The target was a MoaD/ThiS family protein from Chloroflexota: MHISVVLYGAARVVIGQPLVEVSFEAPSITLGQLLERMITIYPRARPYLLDETGLLPSYMRVLINNARPDPDATLATTLHHKDQVALLVAVAGGQDRAPGFNPGR

The starting antibody Fv was: VH: QVQLVQSGAEVKKPGASVKVSCKASGYTFTDYRIHWVRQAPGQGLEWMGYILPAIAHTKYHQNFKDRVTMTRDTSISTAYMELSRLRSDDTAVYYCARVPPSGYSGSAFAYWGQGTTVTVSS VL: DIVMSQSPSSLSASVGDRVTITCKSSQSVYVSFTGKNLLAWYQQKPGKSPKLLIYWASTLESGVPDRFSGSGSGTDFTLTISSLQPEDFATYYCQQGKNGVTFGQGTKLEIK

The two are predicted to dock like this:
Amino acid sequence: MHISVVLYGAARVVIGQPLVEVSFEAPSITLGQLLERMITIYPRARPYLLDETGLLPSYMRVLINNARPDPDATLATTLHHKDQVALLVAVAGGQDRAPGFNPGR
Amino acid sequence: QVQLVQSGAEVKKPGASVKVSCKASGYTFTDYRIHWVRQAPGQGLEWMGYILPAIAHTKYHQNFKDRVTMTRDTSISTAYMELSRLRSDDTAVYYCARVPPSGYSGSAFAYWGQGTTVTVSS
Amino acid sequence: DIVMSQSPSSLSASVGDRVTITCKSSQSVYVSFTGKNLLAWYQQKPGKSPKLLIYWASTLESGVPDRFSGSGSGTDFTLTISSLQPEDFATYYCQQGKNGVTFGQGTKLEIK
């Protein structure tokens, strides 16, 4: 099975690509398994993909097929063939100039 | 050999600010968070927060979030912790710290700076 | 915050003794995704930075003598020194890293 990973912000910069395709031999995998595979391929991405506790970092936003996963079970979310995962890691200074930026959050 | 070398001791008056530096060497500075931990004389260890240098992301303990600012300069591999509106009970040794290379250690600090003594007195 | 409570606050022991220090957390420090308890132990001598002894509750940091061991899970943790040496007289701290960072209040180990 194949997952498309769309990268934004610091994750895009450190990985050097806007899009990566990741393949697995299983019919389904979890988001956590995907992120670990990406860290294996791109070791320098580790601090942007998972935090020091092994949980999703607060500065990362994840969309799966353009929808937010359950915040209480994000890493356990099941992925299937041809799912698209968007990973946004904020870059310092870029947020202040975006239209609709809300500095209170 | 990972090293964290901190700026020298400081004496401040109540109401002032202090900015402590932590220069990192022996690894890629942007790959690891720098944590700050303080210890008042004869007291235990108190975590203050961290910065992730690559994106300047910070997390502050609630007790400090209104007075602490953590920054960095990636060009010289240096992190900074600034504490404002100092009080006498801010007198402490301030440490910077980093986790080991193994992933998901849960902020277990394998590397520590030598400490910076900050004395706040009138 | 996850509160960390150490016991005892201080103890006196002789060289060669087996020493046990306990640490209790107000909430579980277990992370199911990694299968790890995010609990560390430190040694600190006067005027020195803390030294990491144990992480993941039971994993020895590189260069730490094997007379040090850690055990426990969830909320209840123990540091054991199997045969106390003269260089082991110090203050010991437990630390959780699951939700922010919190240290125990410390245990001062003194020579008898």
């Amino acid at each position: 099975m194949h997952i498309s990973v769309v990268l934004y912000g610091a994750a895009r910069v450190v990985i050097g690509q806007p899009l990566v395709e990741v393949s697995f031999e299983a019919p389904s995998i979890t988001l956590g398994q995907l992120l670990e595979r990406m860290i294996t391929i791109y070791p320098r991405a580790r601090p942007y993909l998972l935090d020091e506790t092994g949980l999703l970092p607060s500065y990362m936003r994840v969309l799966i097929n353009n929808a937010r996963p359950d915040p209480d079970a994000t890493l356990a979310t099941t992925l299937h063939h041809k799912d698209q995962v968007a990973l946004l890691v904020a870059v310092a200074g870029g947020q202040d100039r975006a239209p609709g930026f809300n500095p209170g959050r | 050999q990972v090293q964290l070398v901190q700026s020298g001791a400081e004496v401040k008056k109540p109401g002032a600010s202090v900015k402590v530096s932590c220069k990192a060497s022996g690894y890629t500075f942007t790959d690891y968070r720098i944590h700050w931990v303080r210890q008042a004389p004869g007291q235990g260890l108190e975590w203050m927060g961290y910065i992730l240098p690559a994106i300047a992301h910070t997390k502050y303990h609630q007790n400090f979030k209104d007075r602490v600012t953590m920054t960095r300069d990636t060009s010289i591999s240096t992190a900074y912790m600034e504490l404002s509106r100092l009080r006498s009970d801010d007198t402490a040794v301030y440490y910077c710290a980093r986790v080991p290379p193994s992933g998901y250690s849960g902020s277990a600090f394998a590397y520590w700076g030598q400490g910076t003594t900050v004395t706040v007195s009138s | 915050d996850i509160v960390m409570s150490q016991s005892p606050s201080s103890l006196s022991a002789s060289v060669g003794d087996r020493v046990t220090i306990t640490c209790k957390s107000s909430q579980s420090v277990y992370v199911s995704f990694t299968g790890k308890n995010l609990l560390a132990w430190y040694q600190q001598k006067p005027g020195k930075s803390p030294k990491l002894l144990i992480y993941w509750a039971s994993t020895l940091e590189s260069g730490v003598p094997d007379r040090f061991s850690g055990s426990g899970s969830g909320t209840d943790f123990t540091l054991t020194i199997s045969s106390l040496q003269p260089e082991d007289f110090a203050t010991y701290y437990c630390q959780q890293g699951k939700n922010g960072v919190t240290f125990g209040q410390g245990t001062k180990l003194e020579i008898k």

All structures and binding effects described here were predicted by computation, and none was measured.

Round 1 combined G to D at position 103 of VH with F to R at position 33 and G to L at position 97 of VL, numbering each chain sequentially. For this variant, predicted binding deteriorated. VH D103 formed a salt bridge with target R46, VL R33 traded packing against target G32 for a salt bridge with E36, and VL L97 reached target E52. However, VH H35 lost its hydrogen bond to that glutamate, and VH V99 lost its packing against it. Those losses may have outweighed the new charge pairs, though no single mutation could be blamed.

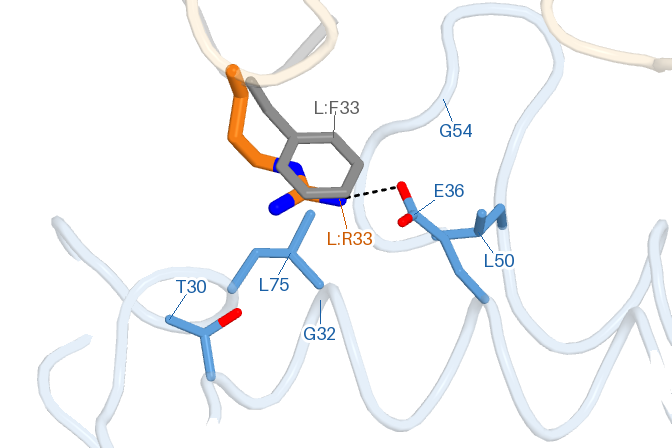
F to R at VL position 33, with the old side chain gray, the new one orange, and target residues including G32, E36 and L75 blue. These views use one predicted model apiece and draw its polar contacts as dashes; the description keeps to bonds found in a majority of the models.

In round 2, swapping V to H at position 99 of VH left a weaker predicted binder than the starting design. Histidine lay against target E52 as valine had, but VH Y50 replaced VH H35 as a hydrogen-bond partner of the glutamate, and VH Y104 came away from target L50 and G54. The larger, polar ring probably disturbed the fit around E52.

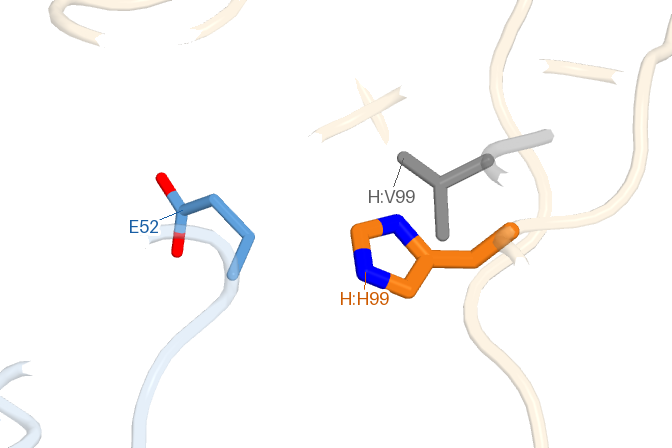
V to H at VH position 99, beside target E52.

Round 3 made H to Y at position 57 of VH, and the complex was expected to form about as readily as before. Tyrosine preserved the ring packing against target Y59 and added a hydrogen bond to target S58, while VH R33 gained a salt bridge with target E52. These additions brought no clear benefit, and the mutation was not kept.

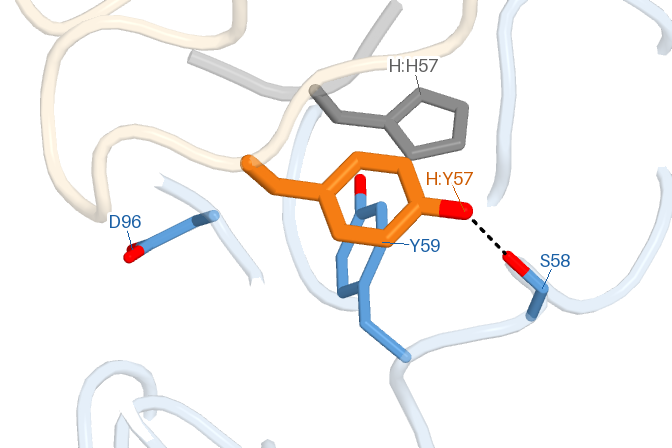
H to Y at VH position 57, with target S58 and Y59.

Round 4 tried T to Q at position 28 of VH, which was predicted to bind about the same as the starting design. Threonine had only grazed target R44, whereas the longer glutamine rested against it. Contact between such flexible polar side chains may have been worth little, and threonine stayed.

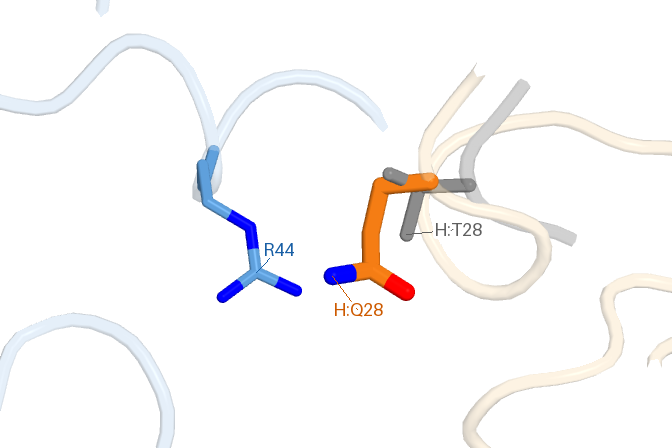
T to Q at VH position 28, beside target R44.

Round 5 introduced G to E at position 97 of VL, and the computed outcome was negative for binding. Like glycine, the glutamate scarcely reached target T53. Elsewhere, VH H35 and V99 both lost hold of target E52, despite new hydrogen bonds from VH T30, R33 and Y50 to the target. The same losses had accompanied leucine here in round 1, suggesting that added bulk at this position upset the E52 site regardless of charge.

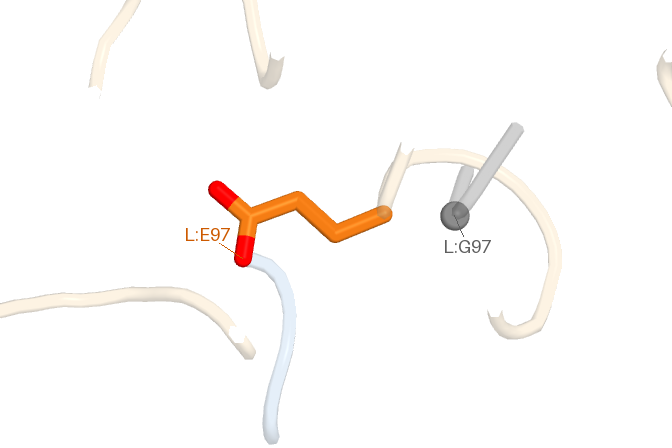
G to E at VL position 97, with no target residue near enough to draw.

For H to A at position 35 of VH, in round 6, predicted binding was far lower. Alanine could not supply the hydrogen bond that histidine had made to target E52. The complex could not be modelled reliably, so the missing bond was a plausible cause, but there were no new contacts to inspect.

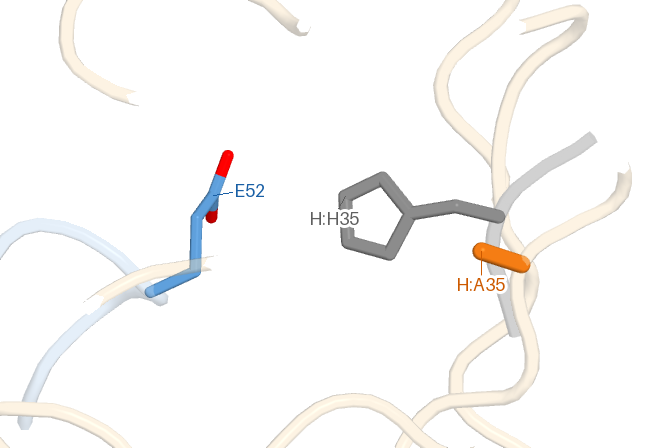
H to A at VH position 35, with target E52.

Round 7 changed F to Y at position 33 of VL, and predicted binding improved. Tyrosine sat against target G32 and L75 just as phenylalanine had, with no hydrogen bond to the target evident for its hydroxyl. Nearby, VL V31 gained contact with target L55, and VH Y104 exchanged target L50 for T53. The benefit may have come from the loops settling differently, since the ring's own contacts did not explain it. This became the best design so far.

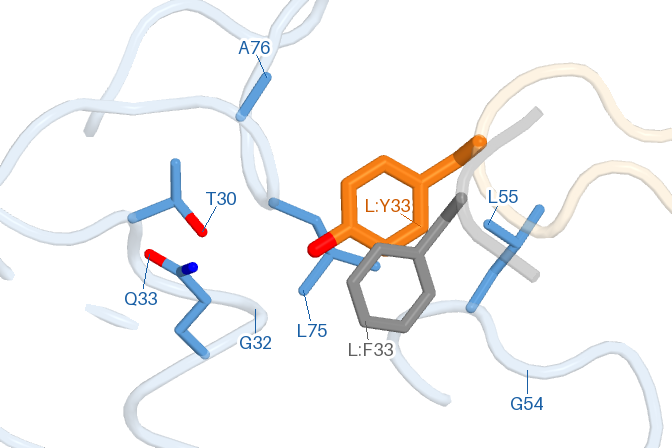
F to Y at VL position 33, among target residues including G32, L55 and L75.

Round 8 swapped L to V at position 52, S to G at position 105 and S to P at position 107, all in VH, leaving a weaker predicted binder than the best design so far. The shorter V52 held on to target Y59 but no longer reached P47. G105 lost the serine's backbone hydrogen bond to target E52, and P107, with neither a hydroxyl nor an amide hydrogen, merely leaned on that glutamate where serine had hydrogen-bonded to it. Any of these losses could have contributed.

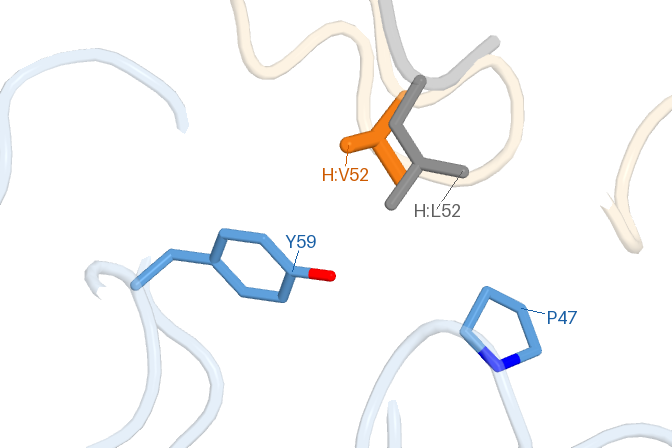
L to V at VH position 52, with target P47 and Y59.

With L to F at position 52 of VH, in round 9, the complex was expected to form more readily. This CDR-H2 residue retained leucine's contacts with target P47 and Y59 and extended to Y48, while VH I55 picked up target V89. A broad aromatic ring probably suited this patch of proline and tyrosine rings better than a branched aliphatic chain. The mutation was carried forward alongside VL Y33.

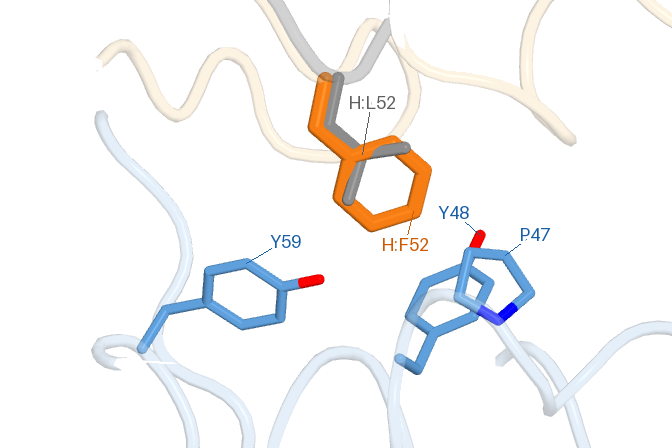
L to F at VH position 52, with target P47, Y48 and Y59.

Round 10 tested H to F at position 35 of VH, which was predicted to bind far worse than the best design so far. Phenylalanine made no consistent contact with the target, and the hydrogen bonds to target E52 from both VH H35 and VH S107 disappeared. Taken with the alanine result, this suggested that filling the space with a ring was insufficient, and that histidine's hydrogen-bonding nitrogen mattered.

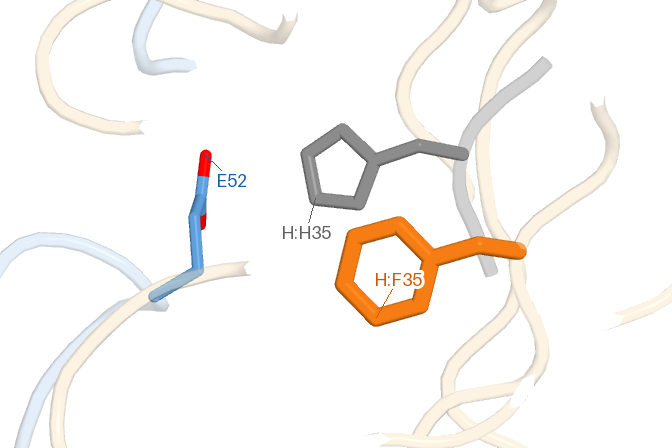
H to F at VH position 35, with target E52.

Round 11 repeated V to H at position 99 of VH, now with VL Y33 and VH F52 present, and the computed outcome was strongly negative for binding. Histidine again touched target E52, but the antibody shifted on the target, and both VH H35 and S107 lost their hydrogen bonds to the glutamate. On either background, the compact valine seemed to leave room for polar contacts that histidine disrupted.

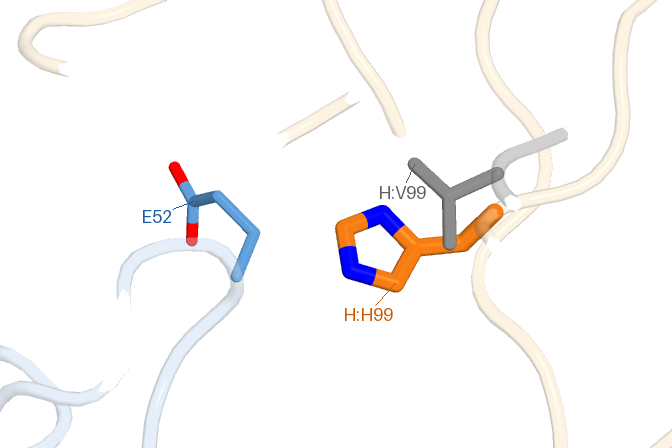
V to H at VH position 99, shown with target E52.

Round 12 brought together H to R at position 35, F to L at position 52 and S to N at position 107, all in VH, and predicted binding was lower. R35 hardly reached target E52, and N107 touched it without serine's hydrogen bond. VH R33 and K59 gained salt bridges to the glutamate, but nearby positive charge apparently did not make up for what was lost. L52 contacted the same target residues as phenylalanine, including Y48, so its share in the decline was unclear.

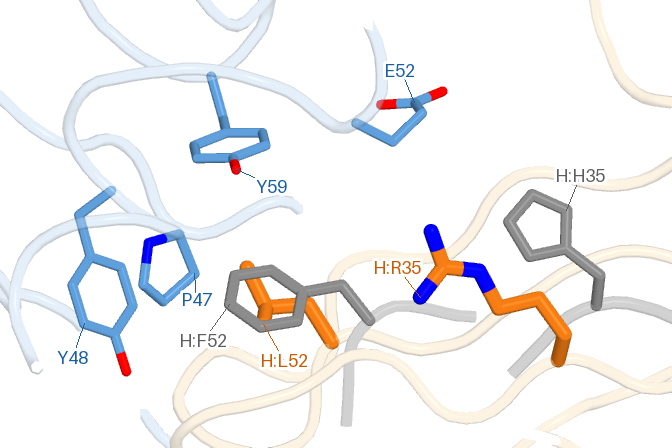
F to L at VH position 52 and H to R at VH position 35, with target P47, Y48, E52 and Y59.

Round 13 returned to H to Y at position 57 of VH, and predicted binding remained essentially unchanged. In the best design so far, histidine already hydrogen-bonded to target S58 and lay against Y59. Tyrosine, another polar aromatic residue, simply reproduced those contacts, and the mutation was not adopted in this round.

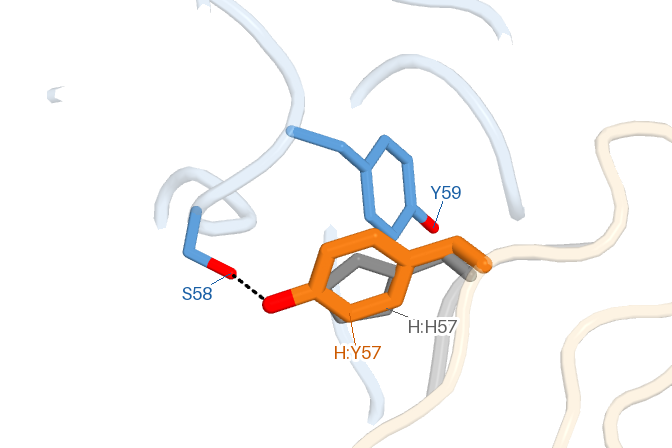
H to Y at VH position 57, beside target S58 and Y59.

In round 14, swapping D to Y at position 31 and I to W at position 55 of VH, plus T to L at position 34 of VL, left a far weaker predicted binder. VH D31 had formed a salt bridge with target R44, and VL T34 had rested on target G54. VH I55 had fitted against target Y59, V89 and V91, with a backbone hydrogen bond to A92. No dependable binding geometry emerged for the variant. Loss of the charge pair and crowding by tryptophan were both plausible, but the mutations could not be separated.

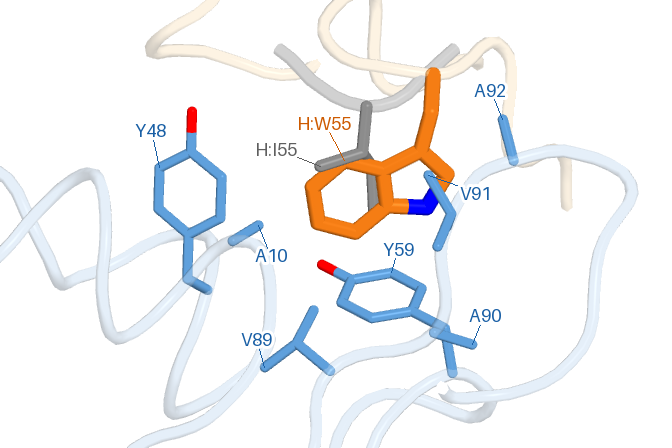
I to W at VH position 55, among target residues including Y59, V89, V91 and A92.

Round 15 made R to Y at position 33, H to Y at position 57 and S to G at position 105, all in VH, and the complex was expected to form more readily. VH R33 had touched target D51 and hydrogen-bonded to Y59. Tyrosine kept a hydrogen bond to Y59 while packing against both Y59 and E52, and VH H35 added packing against that glutamate. VH Y57 preserved histidine's contacts, whereas G105 gave up the backbone bond to target E52. Because Y57 had been neutral alone and G105 lost a contact, VH Y33 was a tempting explanation, but it was never tested by itself. All three mutations were carried forward.

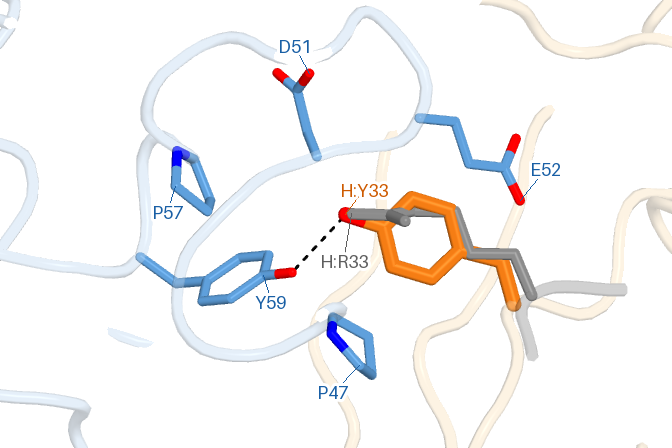
R to Y at VH position 33, with target residues including D51, E52 and Y59.

Round 16 combined F to M at position 52 of VH with T to E at position 34 and L to T at position 38 of VL, and was predicted to bind far worse than the best design so far. The antibody could not be placed on the target with confidence, leaving only the old contacts as a guide. Methionine removed the ring that had met target P47, Y48 and Y59, glutamate put a charge where threonine had met target G54, and threonine shortened the side chain against target T53. Each could have weakened the packing.

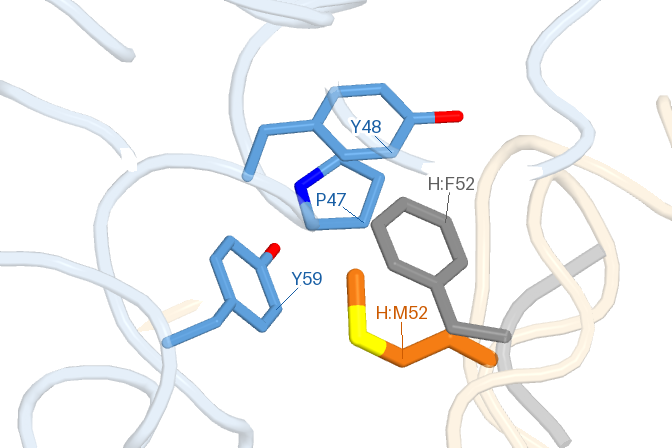
F to M at VH position 52, with target P47, Y48 and Y59.

The best design overall came from round 15. It carried VH Y33, F52, Y57 and G105 together with VL Y33, and was predicted to bind far better than the start, with a confidently modelled interface.

Its sequence was: VH: QVQLVQSGAEVKKPGASVKVSCKASGYTFTDYYIHWVRQAPGQGLEWMGYIFPAIAYTKYHQNFKDRVTMTRDTSISTAYMELSRLRSDDTAVYYCARVPPSGYGGSAFAYWGQGTTVTVSS VL: DIVMSQSPSSLSASVGDRVTITCKSSQSVYVSYTGKNLLAWYQQKPGKSPKLLIYWASTLESGVPDRFSGSGSGTDFTLTISSLQPEDFATYYCQQGKNGVTFGQGTKLEIK

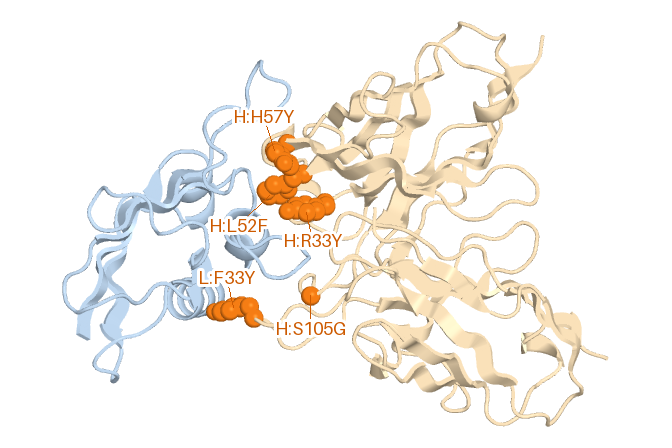
The whole final complex, with the target pale blue, the binder pale orange and the side chains that differ from the start as orange spheres.

Above all, the predictions favored an undisturbed site for target E52: histidine at VH 35 and serine at VH 107 as hydrogen-bond partners, a backbone bond from VH G106, a compact valine at VH 99 and glycine at VL 97. Around target P47, Y48 and Y59 they favored aromatic packing, with phenylalanine at VH 52, either histidine or tyrosine at VH 57 and, less certainly, tyrosine at VH 33. Tyrosine was also preferred at VL 33, against target L75.

The best design also retained the acidic VH D31 opposite target R44, the aliphatic VH I55 against target Y59 and V89, and VL V31, T34 and L38 along the target loop from T53 to L55, though none was tested alone. The predictions argued against replacing VH H35, adding bulk at VH 99 or VL 97, and accepting new salt bridges at the expense of the hydrogen bonds to target E52.